# A minibinder at the surface of a 2'-5' RNA ligase

The target is a 2'-5' RNA ligase from Lacrimispora, and the sequence shown may cover only one domain. Its binding site consists mostly of loops and neighboring strands, offering nonpolar patches, charged side chains and exposed backbone.

Target sequence: MDTRTIMIFPEFHNMDVIHFYRDQYDPLSAFVRPHITLVFPFQSNMSNDRLDKHIKDKLMNIKSFELILHGVSKHPDELGNYLFLDIIEGKEHIHEIHEKLYSDQLEEYKKGCPYTPHLTLGNLDSIDKLDKAYLDVSICDETFRTVINTISVEMIGPQGESLIISEHKLSE

Starting minibinder, 77 residues: NEEENLDGFTPYEAIKYVMLKIKAAVARGEDPQEAMVREIEEALEQTDKPKIRKFLEELLNMAKNPHGLRLMARQFQ

This is the structural model for those sequences.
Amino acid sequence: MDTRTIMIFPEFHNMDVIHFYRDQYDPLSAFVRPHITLVFPFQSNMSNDRLDKHIKDKLMNIKSFELILHGVSKHPDELGNYLFLDIIEGKEHIHEIHEKLYSDQLEEYKKGCPYTPHLTLGNLDSIDKLDKAYLDVSICDETFRTVINTISVEMIGPQGESLIISEHKLSE
Amino acid sequence: NEEENLDGFTPYEAIKYVMLKIKAAVARGEDPQEAMVREIEEALEQTDKPKIRKFLEELLNMAKNPHGLRLMARQFQ
């Protein structure tokens, strides 16, 4: 039984800034690239071919879109004390893709989670550390712009490692 | 004094409930892996709902893995 995720792995000309902060504040920085999750990790016996067909069918009419990230926000909750890099353009496209991918064959893996697209910069182990990280990152005035044309399937290994097992191109 | 019943929860709500209890136990100084296993096993006793049990059992398998904290951290990012 494999654990798979469906994600966007954005690439920006100033990606070093995201890596710099994730190296300091995200315990997962060495195990997964900066990403926006579309379908959260799910365990399934579904073949890779069947999953790829599902994704292809659901993304058939989805076009490439602009993604713009700017600013940071704090999101403490029961799961962690998260620092997010905010999405200011592209959320509606991402939300549409998320809903389409979770329809039909993947609907059974929904947990009932409210969905807000995000790119995680950090997960701090206390509110005080989150506040300090927030202030540190908030002096950064970078804008991150790219065009999203690829949706990736990740397999999560037994040590939490990230392996990209397929990619799906969006229409232009 | 009744035990907590999770049957009215969504799977996400049940997982958040468990993660909150784990976080509290670790904050009190308990070993993280021991806290994870105990709290997930207790939650499994609080529901008969197949879908909630499925996700809690998956979470329990992660908690028993030597890399359990990392695996569980991947679940919601």

The binder's first helix lies against two target loops, one carrying E78 and L79, the other running from K110 to P114. Its third helix also meets target K111, while its fourth helix and tail reach target L28, F31, T37 and the stretch from E154 to G160. All structures and outcomes here are computed rather than measured, so read every binding effect as a prediction. Each round mutates the baseline, meaning the best design so far.

## The first helix and the tail

Round 1 places K16P, K54R and R70L in the binder and is expected to lower affinity sharply. Binder K16 loses its salt bridge to target E78, and proline, lacking a backbone NH, probably disturbs the helix. Binder L70 still touches target F31 but cannot make arginine's hydrogen bond to the Q159 backbone. A new bond from binder R54 to the target E108 backbone does not appear to compensate, and the starting design stays.

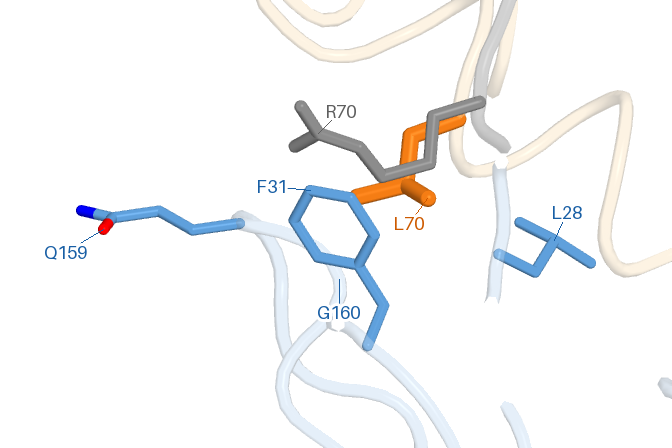
R70L near target L28, F31, Q159 and G160, with the old side chain gray, the new one orange and target residues blue. The close-ups each come from a single predicted structure, whose polar contacts are dashed; only those that persist from model to model count as bonds in the text.

In round 2, grafting L20K and Q77D onto the baseline improves its predicted grip. Binder K20 touches target E78 as leucine did, now with a complementary charge. Binder D77 keeps the backbone hydrogen bond to target T37 and trades contacts with Y82 and T120 for contact with L28 and a hydrogen bond to H35. Either mutation could be responsible, and both are carried forward.

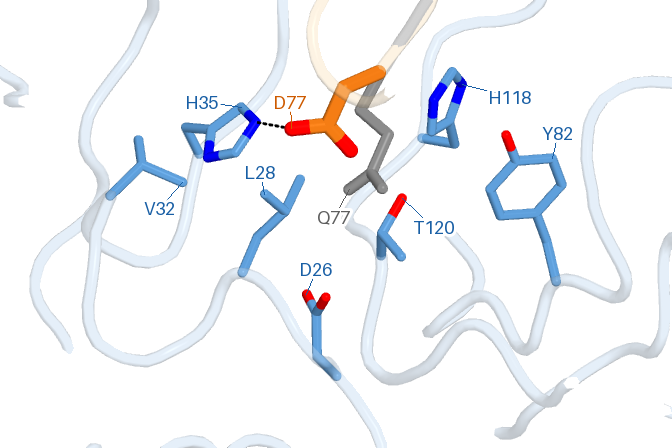
Q77D among target L28, H35, Y82 and T120.

As for Y12F, K23M and F76I in round 3, the design is predicted to bind more loosely. Binder F12 keeps its backbone bond to target K111 but loses G112 and P114. Binder M23 cannot replace lysine's hydrogen bond to the backbone of target D77. The binder's F76 ring spans target L79, K111 and C113, whereas isoleucine reaches only L79. All three losses may contribute, and the mutations are dropped.

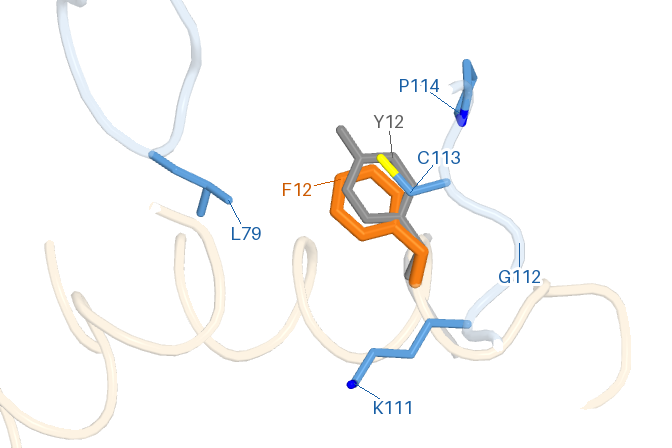
Y12F beside target K111, G112, C113 and P114.

When round 4 introduces K51M and F76L, the modeled complex is weaker. Binder M51 gives up lysine's hydrogen bond to the target K110 backbone, and binder L76 retains only target L79. A smaller aliphatic side chain again seems unable to bridge both loops, although its effect cannot be separated from that of K51M. Neither is kept.

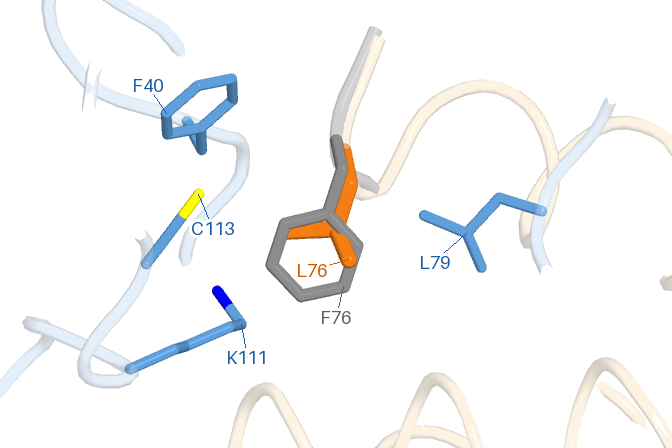
F76L with target F40, L79, K111 and C113.

Round 5's M19D, K23H and D77T are expected to lower affinity. Binder D19 puts a carboxylate against nonpolar target L79, probably a poorer match than methionine. Binder H23 loses the bond to the backbone of target D77. In the binder's tail, T77 holds on to target T37 but lets go of H35 and L28. The baseline stands.

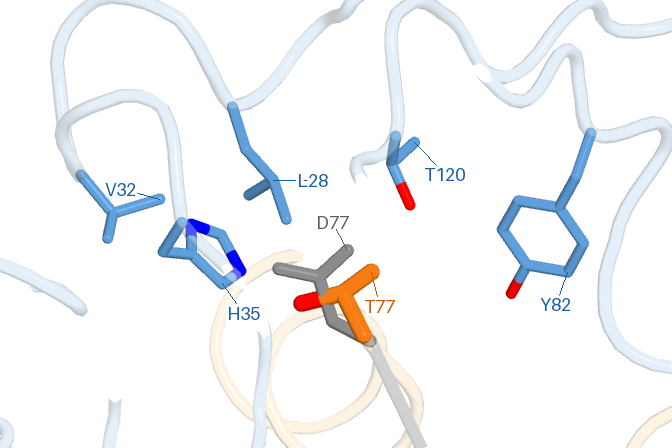
D77T near target L28, V32 and H35.

## Around the target's K111 loop

Adding Y12W, E58S and R70M in round 6 loosens the predicted grip. Binder W12 gains target L79 but loses P114, and binder S58 turns a packing contact with target Q43 into a hydrogen bond. Binder M70 loses the bond to the target Q159 backbone, and the salt bridge from binder K16 to target E78 disappears. These polar losses may outweigh the new contacts, and the set is discarded.

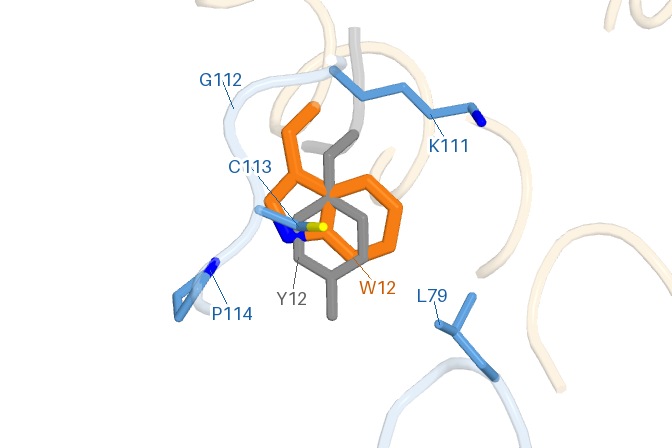
Y12W with target L79 and K111 through P114.

With P11F and Y12V in round 7, the design is predicted to bind far more loosely. Binder F11 touches target K111 as proline did, but binder V12 contacts only target C113 and loses the backbone bond to K111. A side chain can thus influence even a bond between backbones: valine's branching may shift the helix, as may replacing the neighboring proline. Both mutations are dropped.

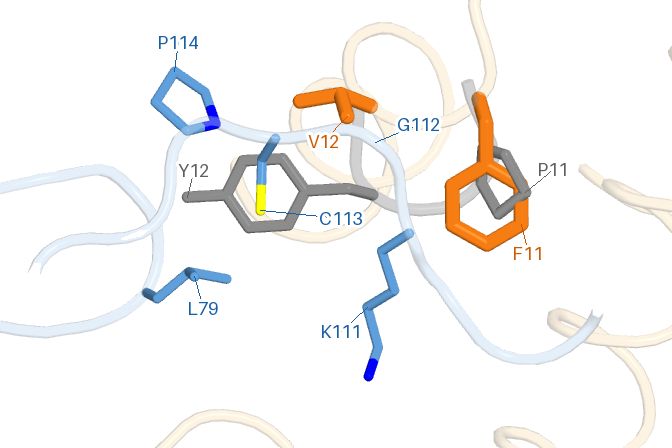
Y12V and P11F beside target K111 through P114.

When F55N and H67F enter in round 8, the computed complex is much weaker. Binder F55 rests against target Y109 and K111, but the small, polar asparagine keeps only K111. Binder F67 touches target Q159 as histidine did. Farther away, binder F76 loses target K111 and C113, while binder D77 loses its bond to target T37 and approaches the like charge of D26. The penalty may therefore extend to the tail, and neither mutation is retained.

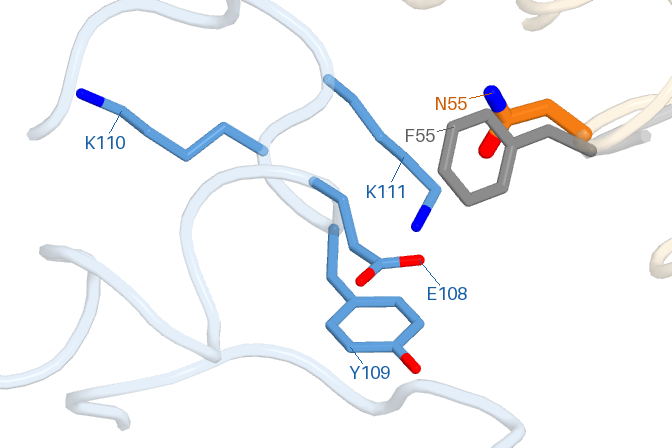
F55N beside target E108, Y109, K110 and K111.

In round 9, Y12R, K51R and N65Y are expected to reduce affinity. Binder R12 preserves the backbone bond to target K111 but loses G112, C113 and P114, suggesting that a flexible, positive chain covers this lysine-bearing loop less well than a ring. Binder R51 keeps the bond to target K110, whereas binder Y65 loses asparagine's bond to the target P158 backbone. The baseline is unchanged.

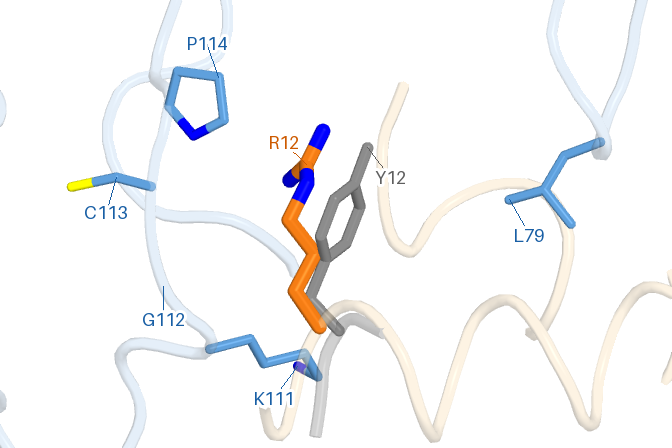
Y12R near target K111, G112, C113 and P114.

## The third and fourth helices

Grafting K51V and F55Q onto the baseline in round 10 weakens its predicted hold. Binder V51 cannot bond to the target K110 backbone as lysine did. Binder Q55 gains a hydrogen bond to target K111 but loses Y109, and binder I15 also comes away from K111. The new bond apparently fails to repay these losses, and the pair is set aside.

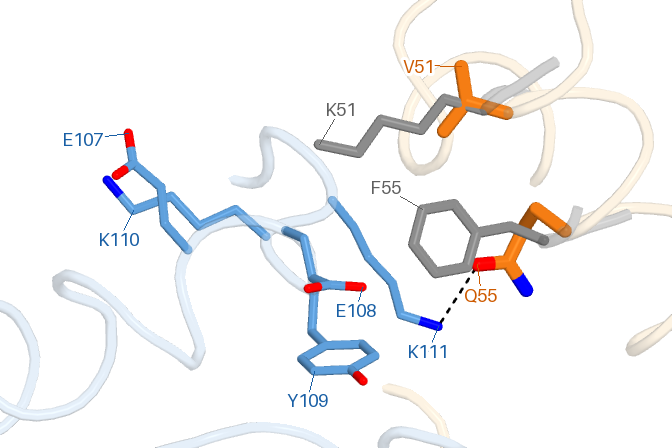
F55Q and K51V alongside target E107 through K111.

For round 11's Y12V, E58L and R74H, the prediction is far looser binding. Binder R74 lies along target L28, V32 and I156 and ends in a salt bridge with E154; the shorter histidine merely grazes target L28 and Y82. Binder V12 again loses the backbone bond to target K111, while binder L58 still touches target Q43. Two anchors plausibly fail together, and nothing is carried forward.

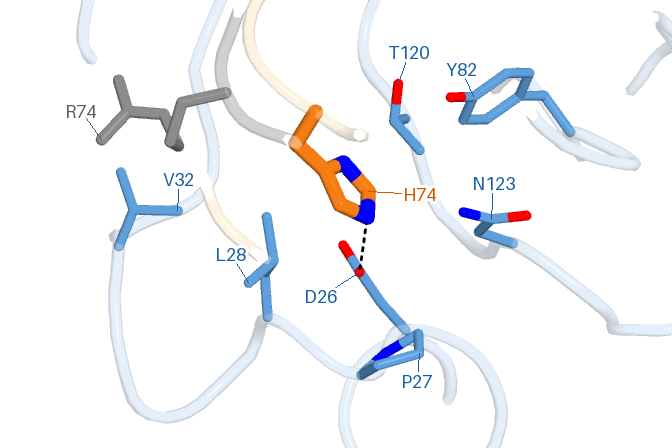
R74H among target L28, V32 and Y82.

When round 12 introduces F55E and R70N, the modeled complex is weaker. Binder E55 forms a salt bridge with target K111 but loses Y109, and binder I15 again loses K111. Binder N70 keeps target F31 and the Q159 backbone bond but no longer reaches G160. Pairing charges costs them some hydration, so the bridge may return less than the lost packing provided. Both mutations are dropped.

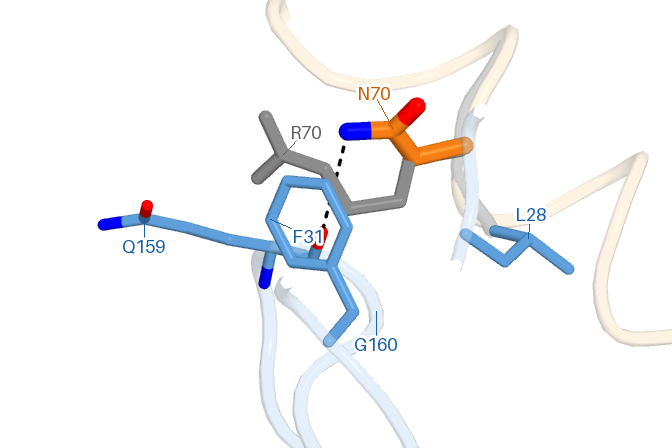
R70N near target F31, Q159 and G160.

## Between the target's K111 and L79 loops

Round 13's P11E, I15F and F55Y are expected to raise affinity. Binder E11 touches target K111 as proline did, without a salt bridge. Binder position 15 switches from target K111 to L79, a suitable nonpolar partner for phenylalanine, and binder Y55 keeps a ring against target K111, though not Y109. Elsewhere, binder F76 exchanges target L79 for F40, and binder K23 bonds to the L79 backbone. This repacking may explain the gain, and all three mutations join the baseline.

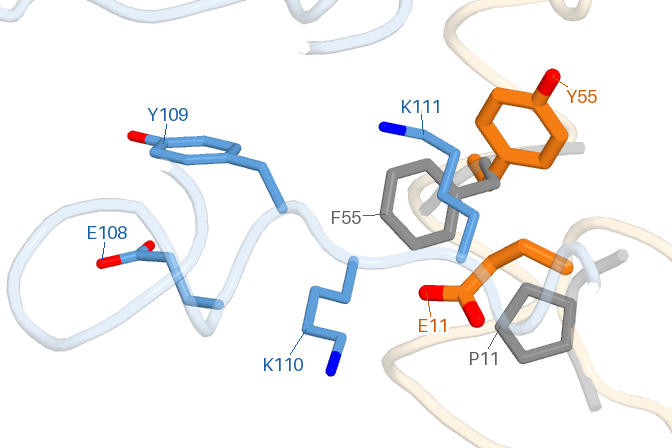
F55Y and P11E with target E108, Y109, K110 and K111.

Grafting E11P and L69E onto this baseline in round 14 leaves its predicted grip about the same. Either residue at binder position 11 touches target K111, and position 69 has no stable target contact before or after. This suggests that the previous gain owes more to I15F, F55Y or both than to P11E. The baseline keeps E11 and L69.

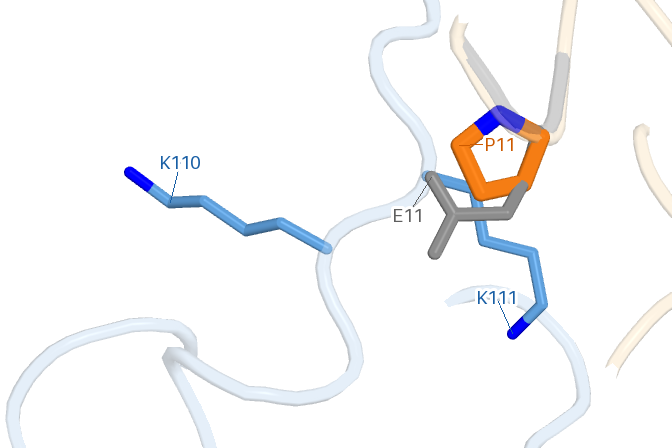
E11P beside target K110 and K111.

With E11M and Y12K in round 15, the design is predicted to bind more loosely. Binder M11 maintains contact with target K111. Binder K12 keeps the backbone bond and target C113 but loses G112 and P114. Since position 11 seems tolerant, losing tyrosine is the likelier cause, though it is not isolated. Neither mutation is kept.

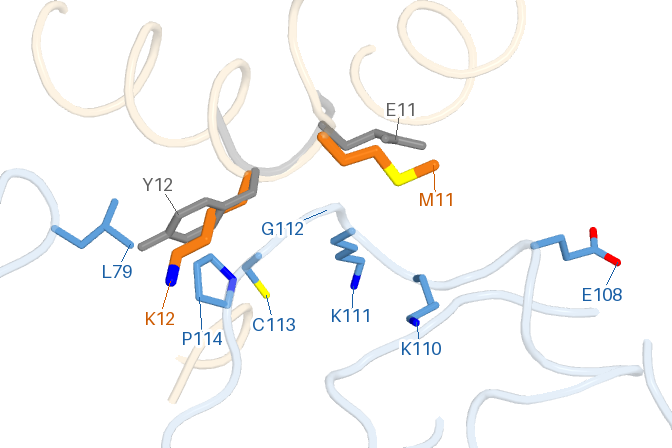
Y12K and E11M near target K110 through P114.

When K23Y and K51S are introduced in round 16, the complex is predicted to be about as tight as before. Binder Y23 still rests on target L79 but loses lysine's hydrogen bond to its backbone. Binder K51 only brushes target E108 and K110 in this baseline, so serine probably sacrifices little by making no stable contact. The baseline stays.

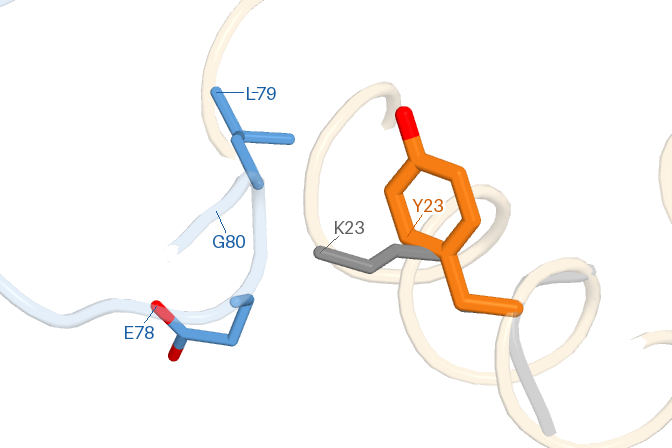
K23Y beside target E78, L79 and G80.

## The whole interface

The best design is the one from round 13, carrying P11E, I15F, L20K, F55Y and Q77D. It is predicted to bind better than the starting design, and its interface is modeled with confidence.

Final sequence: NEEENLDGFTEYEAFKYVMKKIKAAVARGEDPQEAMVREIEEALEQTDKPKIRKYLEELLNMAKNPHGLRLMARQFD

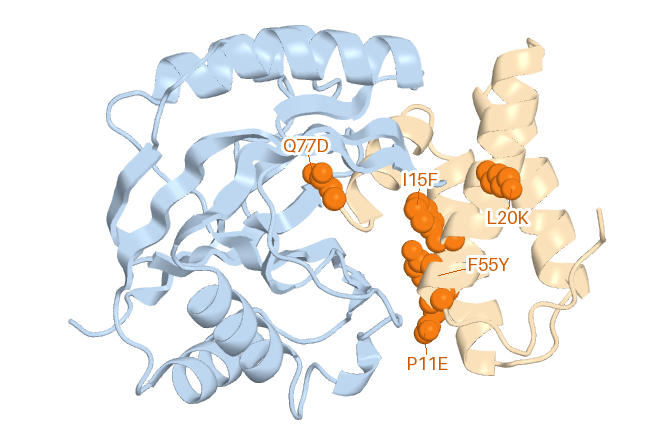
The final complex, with the target pale blue, the binder pale orange and side chains that differ from the start shown as orange spheres.

Because the mutations come in groups, the target's preferences are inferences. At its K111 loop, the predictions favor aromatic binder residues: Y12, which combines a backbone hydrogen bond with broad packing, a ring at 55, and F76. Target L79 appears to suit nonpolar partners such as binder F15 and M19, with binder K16 nearby to pair with target E78.

Across the site, the predictions favor long arginines at binder 70 and 74, which lie along nonpolar target residues and reach the Q159 backbone and E154, respectively. They also favor a hydrogen-bond acceptor such as aspartate at binder 77, facing target H35. Binder positions 11 and 69, and in the final setting 23 and 51, look more permissive. The predictions argue against proline within the first helix, valine or a positive charge at 12, a carboxylate against target L79, and trading the rings at 55 or 76 for smaller side chains, even when a new hydrogen bond or salt bridge appears.